The target was the integrase from Enterobacteriaceae.

Target sequence: MSIKKRPDGKWLVDIRPDGRNGKRVRRLFLLKREAENFIRYTKWPAKKTKPTITIKLAFECYTLHEACEIWWRLVGHTKINAETEKRQLEKTIRQMRNPYIRDVNYEILTVFIASRLHAGNKYISVRRDIYRLSGMFTELVKEGKLDTNPLNKVGVLIKQVSESVVLDWAENAGLKPKGSGK

Starting minibinder, 94 residues: GADYAQALFVFQEIEANEGSQSEAQIKDYAKRIIKILKETTNKSSQRVMIDAIKLMDDPKVARSVALDAINSTEDEDVKKEASALYDKLYKLSQ

Modelled complex:
């Protein structure tokens, strides 16, 4: 019936999904949204097309910002220059408008690259931002939070794509270059 | 997948012209925002379009677009965001 943040930063769900005479269900989650999604899937008998107490919550329902916060708690805070790395990740996520992980794909990356070059950023700098984001996903996979890195294949493809091809694509998509980012 | 890329492209065009939007551009932006909202079920795309409304230079038109957005989405979180934006713009437009 409620979500409570514990002192350790985890979110406790404590509910009776089958009504006040039903079994009590208690689960811990790293994110508030995980806890909210769990309640949404389990609170009504009419919504029990999946009657198991453990509803698999797909990590791809998280936004990039939420993924970054999990990454920070698990491993990011221990890195050399940790605060700078987090700040750069947050900037990149904001520039991508914080999509859900499931929406991250090659097309979104080409638009992102084109818009950064249009703003006058150098291609090498934009590639570095993408590799940093991919590194975050790789670490989340290693921590068991994500099955695959959605940027593993796109990272290889980006190495093969020249700056001129991306700029041509951006012009065909209607983006106007503001300055050459040779 | 292309839905989100198109939404991001539209957002960035509106953002680039923030503060210098003509009346014709504002009308065009309004149409493109609502078109995307009606055509996509992609939540990320819809949220980008709600953010785009915030960048429109005419708060009266933005308010009208926010109202249309409430009626153009079936996603309850997006409806809530659009409703909150509408209420804010309503106060600014009085």
């Amino acid at each position: 019936m409620s979500i409570k943040k514990r002192p350790d930063g985890k979110w406790l769900v404590d509910i009776r999904p089958d009504g006040r005479n039903g079994k009590r269900v208690r689960r811990l989650f790293l994110l508030k949204r995980e806890a909210e999604n769990f309640i949404r899937y389990t609170k009504w008998p009419a919504k029990k097309t999946k009657p198991t107490i453990t509803i698999k919550l797909a990590f791809e329902c998280y936004t990039l910002h939420e993924a970054c916060e999990i990454w920070w708690r698990l491993v990011g805070h221990t890195k050399i220059n940790a605060e700078t790395e987090k700040r750069q990740l947050e900037k990149t996520i904001r520039q991508m408008r914080n999509p859900y992980i499931r929406d991250v794909n090659y097309e979104i990356l080409t638009v992102f690259i084109a818009s950064r070059l249009h703003a006058g950023n150098k291609y090498i700098s934009v590639r570095r931002d993408i590799y940093r984001l991919s590194g975050m996903f790789t670490e989340l996979v290693k921590e068991g939070k994500l099955d695959t890195n959605p940027l593993n294949k796109v990272g290889v493809l980006i190495k093969q794509v020249s700056e001129s091809v991306v700029l041509d694509w951006a012009e065909n998509a209607g983006l106007k270059p503001k300055g050459s980012g040779k | 997948g292309a839905d989100y890329a198109q939404a991001l492209f539209v957002f960035q065009e509106i953002e680039a012209n923030e503060g210098s939007q003509s009346e014709a551009q504002i009308k065009d932006y309004a149409k493109r925002i609502i078109k995307i909202l009606k055509e996509t079920t992609n939540k990320s795309s819809q949220r980008v379009m709600i953010d785009a409304i915030k960048l429109m230079d005419d708060p009266k038109v933005a308010r009208s677009v926010a109202l249309d957005a409430i009626n153009s989405t079936e996603d309850e979180d997006v409806k809530k965001e659009a409703s909150a934006l509408y209420d804010k713009l309503y106060k600014l437009s009085q």

Every structure and binding outcome below is a prediction from a modelled interface, not a measurement.

## Variant 1: N42H/D77Q

Basically, N42H/D77Q pushed predicted binding downward from the starting design. It placed an imidazole ring in a binder loop and removed a negative charge from helix 5. Neither design could be placed reliably on the target, so no contacts explained the decline, and the two substitutions could not be judged separately. The starting design remained the running best.

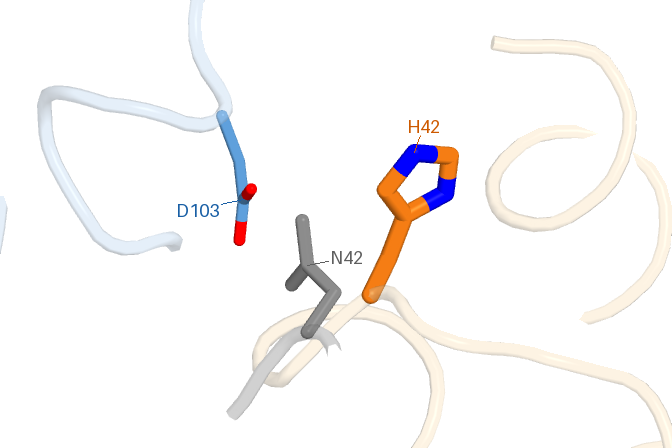
Binder substitution N42H with target D103, showing the old side chain in gray, the new one in orange and the target residue in blue. Dashes in these pictures mark polar contacts in a single prediction; a bond that most other predictions lack is treated as absent in the text.

## Variant 2: L8I/D51E

L8I/D51E was flagged as probably binding more loosely than the running best. Both substitutions were conservative: isoleucine moved a hydrophobic branch closer to the backbone of helix 1, and glutamate lengthened an acidic side chain in helix 3. The binding mode remained uncertain, leaving no structural explanation, and both were discarded.

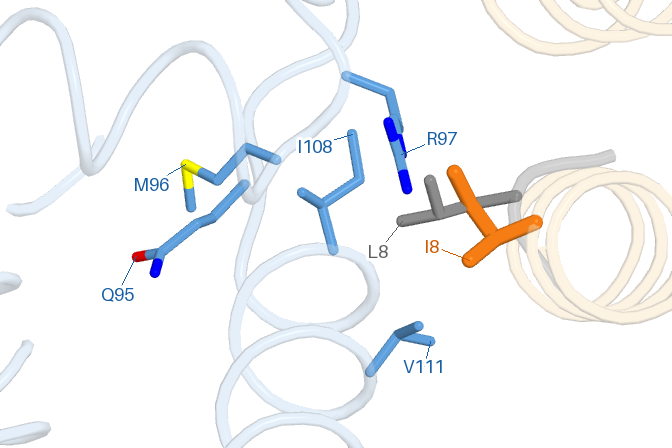
Binder substitution L8I with target Q95, M96, R97, I108 and V111.

## Variant 3: Q12N

Relative to the running best, Q12N was predicted to benefit binding. It kept the amide at this helix 1 position but shortened the side chain by a methylene group. The binder now took up a well-defined position, with its N12 hydrogen bonded to S115 in a target helix. The shorter side chain may have held the amide at a more suitable distance from that helix. Q12N was carried forward into the new running best.

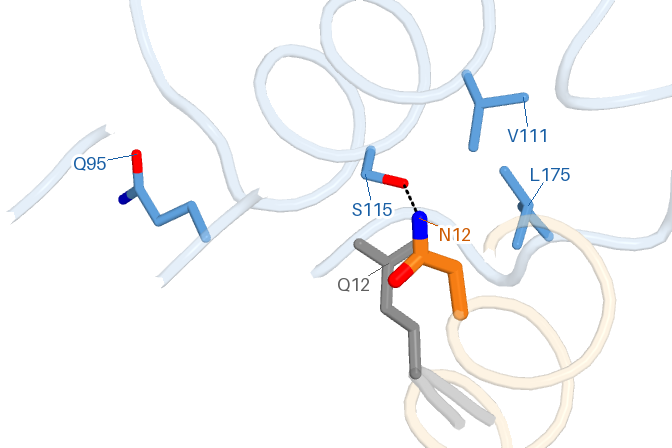
Binder substitution Q12N with target Q95, V111, S115 and L175.

## Variant 4: N17Q

N17Q moved predicted binding downward. Binder N17, also in helix 1, had made no lasting contact with the target, yet lengthening it to glutamine left the complex without a dependable arrangement. The contacts did not account for this, and N17 was retained.

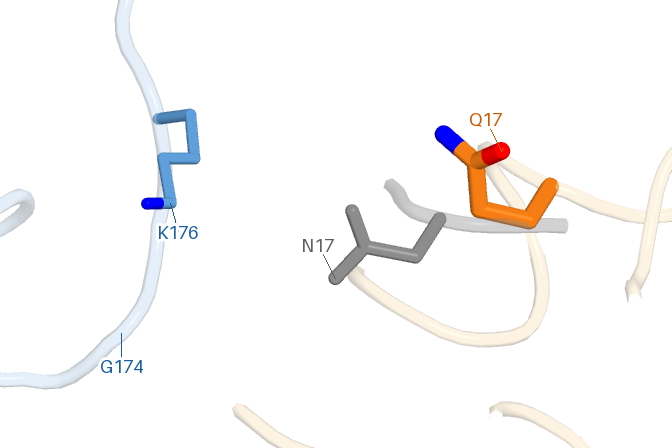
Binder substitution N17Q with target G174 and K176.

## Variant 5: F11L/N17Q

The prediction marked F11L/N17Q as far looser than the running best. In helix 1, binder F11 had rested against target R97, and the variant no longer docked convincingly. An aromatic ring offers arginine a broad, electron-rich face that leucine lacks. Since N17Q alone had caused a smaller decline, loss of the ring plausibly added to the cost, although F11L was not tested by itself. Neither substitution was kept.

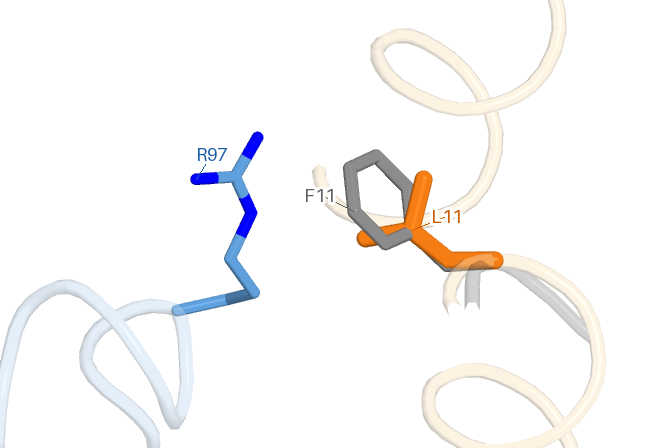
Binder substitution F11L with target R97, the variant laid onto the earlier design's pose.

## Variant 6: N12S

Compared with the running best, N12S was expected to be highly detrimental to binding. The hydrogen bond from binder N12 to target S115 gave way to an unresolved interface. Serine can also form hydrogen bonds, but it has less reach and fills less space. With both the longer glutamine and the shorter serine faring worse, the position appeared to select for size, and N12 stayed.

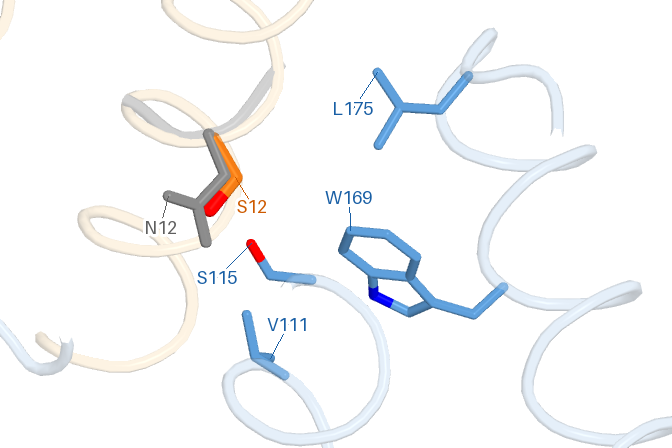
Binder substitution N12S with target V111, S115, W169 and L175.

## Variant 7: G1D

G1D drove predicted binding sharply downward. The binder's N-terminal glycine had only grazed target D103 and N105, and with aspartate there, no reliable placement emerged. A carboxylate near target D103 may have been repelled, or the terminus may have needed the small size and flexibility of glycine. The substitution was dropped.

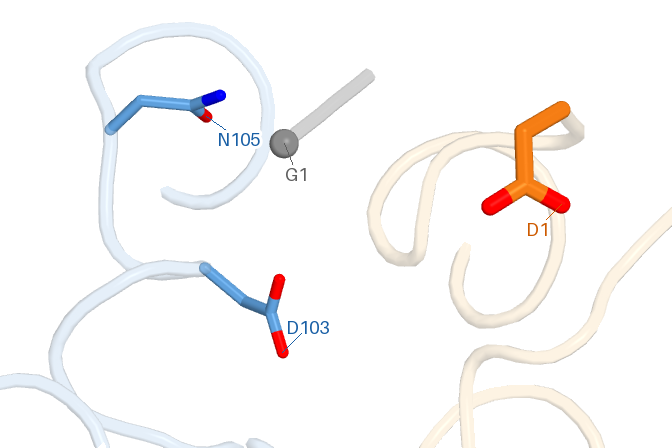
Binder substitution G1D with target D103 and N105, the variant laid onto the earlier design's pose.

## Variant 8: S44V

S44V was flagged as probably a looser binder than the running best. Binder S44, in helix 3, had lain against Y100 in a target loop, whereas the valine variant had no settled binding mode. Valine is bulkier, branches near the backbone and lacks a hydroxyl, so it may have hindered a close approach to that loop. S44 was retained.

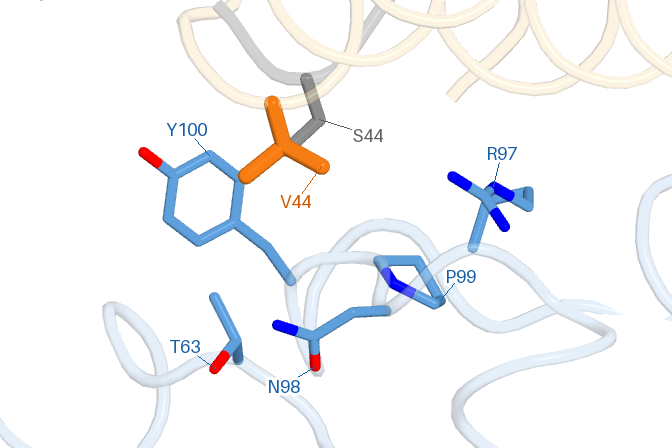
Binder substitution S44V with target T63, R97, N98, P99 and Y100.

## Variant 9: Q25E/R63E

Relative to the running best, Q25E/R63E was computed to be beneficial for binding. Binder positions 25, in helix 2, and 63, in helix 4, had no persistent target contact before or after. Together the substitutions made the binder more negative, which might have suited a target rich in lysine and arginine, but direct contacts offered no explanation and neither could be credited alone. Both joined Q12N in the running best.

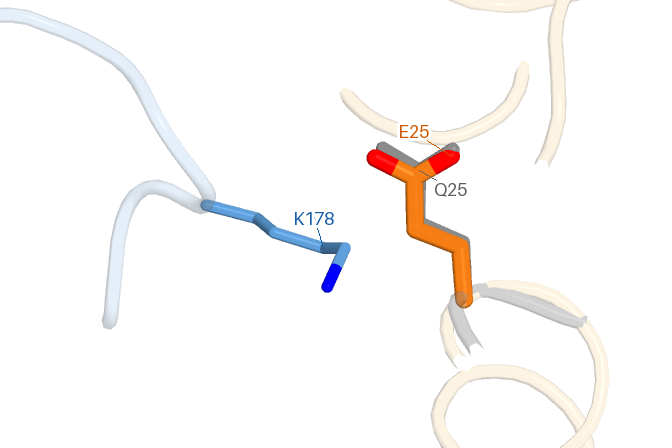
Binder substitution Q25E with target K178, the old binder laid onto the new pose.

## Variant 10: F11K/E25D

F11K/E25D sent predicted binding steeply downward. Binder F11 had leaned on target R97 while binder E25 had no stable partner, and the variant could not be positioned with confidence. Lysine replaced the ring with a positive charge likely to repel arginine. This agreed with the earlier suggestion that F11 mattered, although shortening the acid at position 25 could also have contributed. The running best was unchanged.

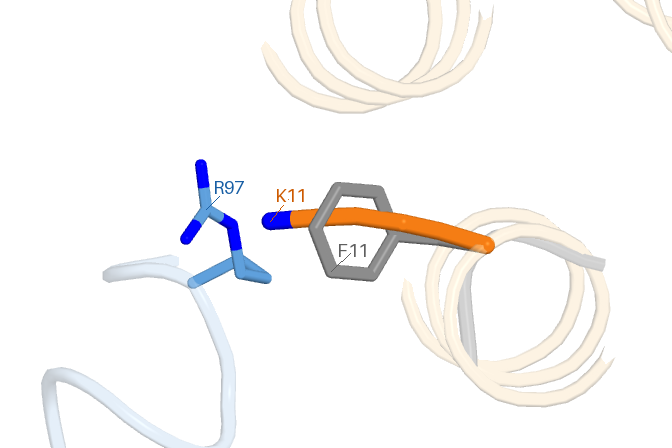
Binder substitution F11K with target R97, the variant laid onto the earlier design's pose.

## Variant 11: A5I/F9Y

A5I/F9Y was marked as far looser in predicted binding than the running best. Along binder helix 1, A5 had nestled against target E107 and I108, and F9 against target V111 and L175. With both side chains enlarged, the docking became uncertain. Isoleucine may have crowded a space sized for a methyl group, or the tyrosine hydroxyl may have lacked a partner among nonpolar neighbours. The effects could not be separated, and both substitutions were discarded.

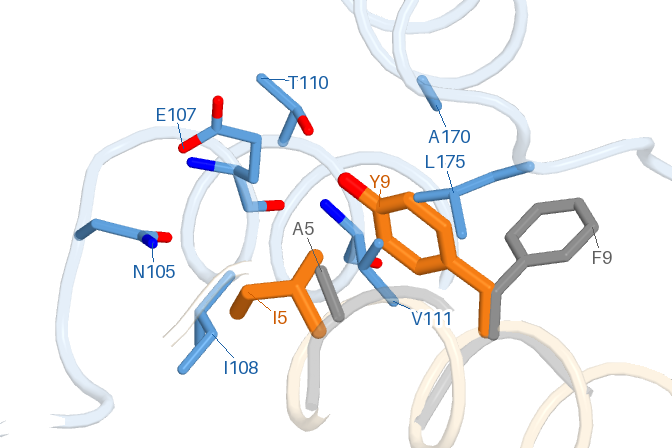
Binder substitutions A5I/F9Y with target residues including E107, I108, V111 and L175, the variant laid onto the earlier design's pose.

## Variant 12: S20K

Against the running best, S20K was predicted to be roughly neutral for binding. Neither serine nor lysine at this binder loop position engaged the target consistently. Elsewhere, binder D3 came close to the similarly charged target E107, with no evident net penalty. The substitution appeared tolerated but was not carried forward.

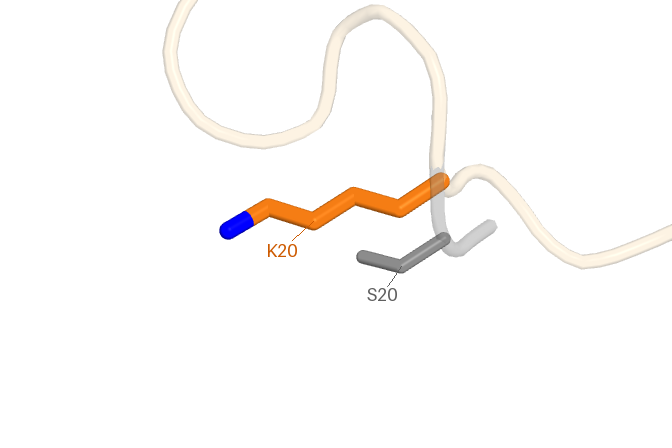
Binder substitution S20K, with no target residue near enough to be drawn.

## Variant 13: E25P

E25P pushed predicted binding far downward. Position 25 still had no regular contact with the target, but the interface changed elsewhere. Binder K43 met target Y100, while binder S44 gained contact with target P99 and a hydrogen bond to the backbone of target Y100. Meanwhile, binder Y4 lost its hydrogen bond to the backbone of target R97. Proline both removed a charge and risked distorting helix 2, and this variant could not distinguish those causes. E25 stayed.

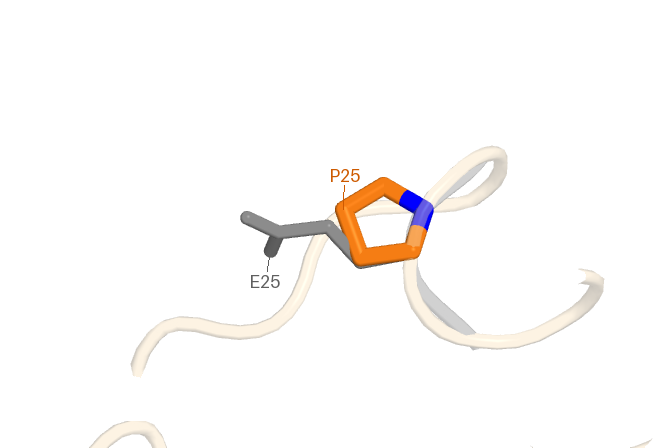
Binder substitution E25P, the old binder laid onto the new pose, with no target residue near enough to be drawn.

## Variant 14: E25I

E25I was flagged as probably binding far more loosely than the running best. Isoleucine likewise found no lasting target partner, and it reproduced the changes seen with proline: binder K43 and S44 gained the same loop contacts, and binder Y4 lost the same hydrogen bond. A distortion peculiar to proline was therefore an insufficient explanation. Both replacements lack the charge of glutamate and generally favor helices less, so either property might have mattered. The added contacts did not rescue the design, and E25 was again retained.

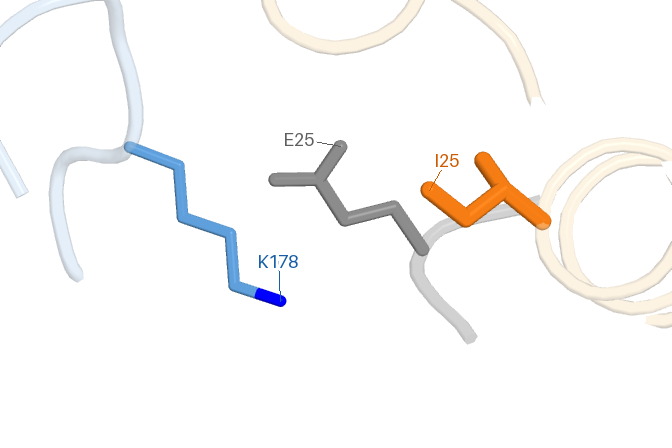
Binder substitution E25I with target K178.

## Variant 15: S45M

Relative to the running best, S45M was predicted to be highly beneficial for binding. Neither side chain at this helix 3 position held a contact with the target, but the binder shifted its placement. Binder N42 came against target Y100, and binder S44 formed a hydrogen bond to the backbone of target N98. Methionine, which favors helices more than serine does, may have acted indirectly by steadying helix 3 or altering its packing. Binder N12 lost its hydrogen bond to target S115 while still touching that residue, suggesting that fit mattered more there than the bond itself. S45M was kept.

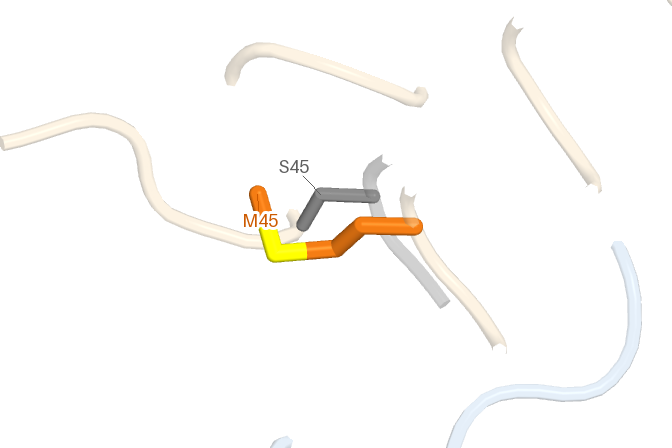
Binder substitution S45M, with no target residue near enough to be drawn.

## The resulting design

The overall best design carried Q12N/Q25E/S45M/R63E. It had a confidently modelled interface and was predicted to bind far better than the starting design.

Final sequence: GADYAQALFVFNEIEANEGSQSEAEIKDYAKRIIKILKETTNKSMQRVMIDAIKLMDDPKVAESVALDAINSTEDEDVKKEASALYDKLYKLSQ

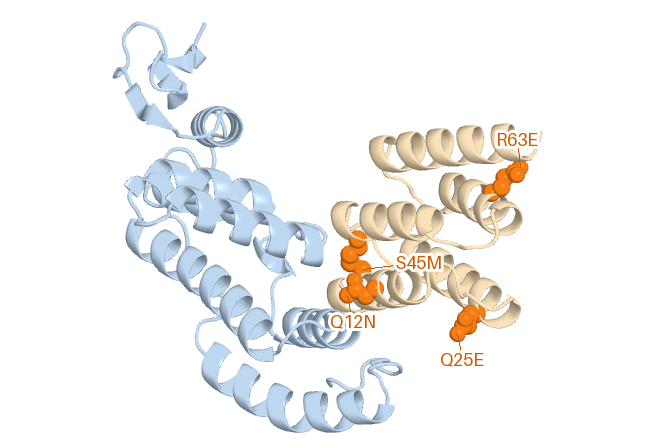
The whole final complex, with the target in pale blue, the binder in pale orange and the side chains that differ from the start as orange spheres.

The predictions favored a binder whose helix 1 presented a closely fitted, largely hydrophobic face. Binder Y4 hydrogen bonded to the backbone of target M96 and R97 and lay against target P99, D103 and I108. The binder's small A5 met target E107 and I108, its aliphatic L8 met target M96, R97 and V111, and its aromatic F9 covered target V111. At binder position 12, beside target S115, asparagine was preferred over glutamine or serine. Target R97 was further surrounded by the binder's aromatic F11, nonpolar V48 and acidic D51, the last forming a salt bridge.

Compact polar side chains served the neighbouring target loop. Binder N42 and S44 both touched target Y100, and they hydrogen bonded to target D103 and the backbone of target N98, respectively. Outside the direct contacts, the predictions favored binder M45 and E25, the latter introduced together with E63.

On the binder, they disfavored aspartate at position 1, glutamine at 17, proline or isoleucine at 25 and valine at 44. Paired substitutions also argued, less conclusively, against enlarging A5 and F9 together or removing the aromatic ring at position 11.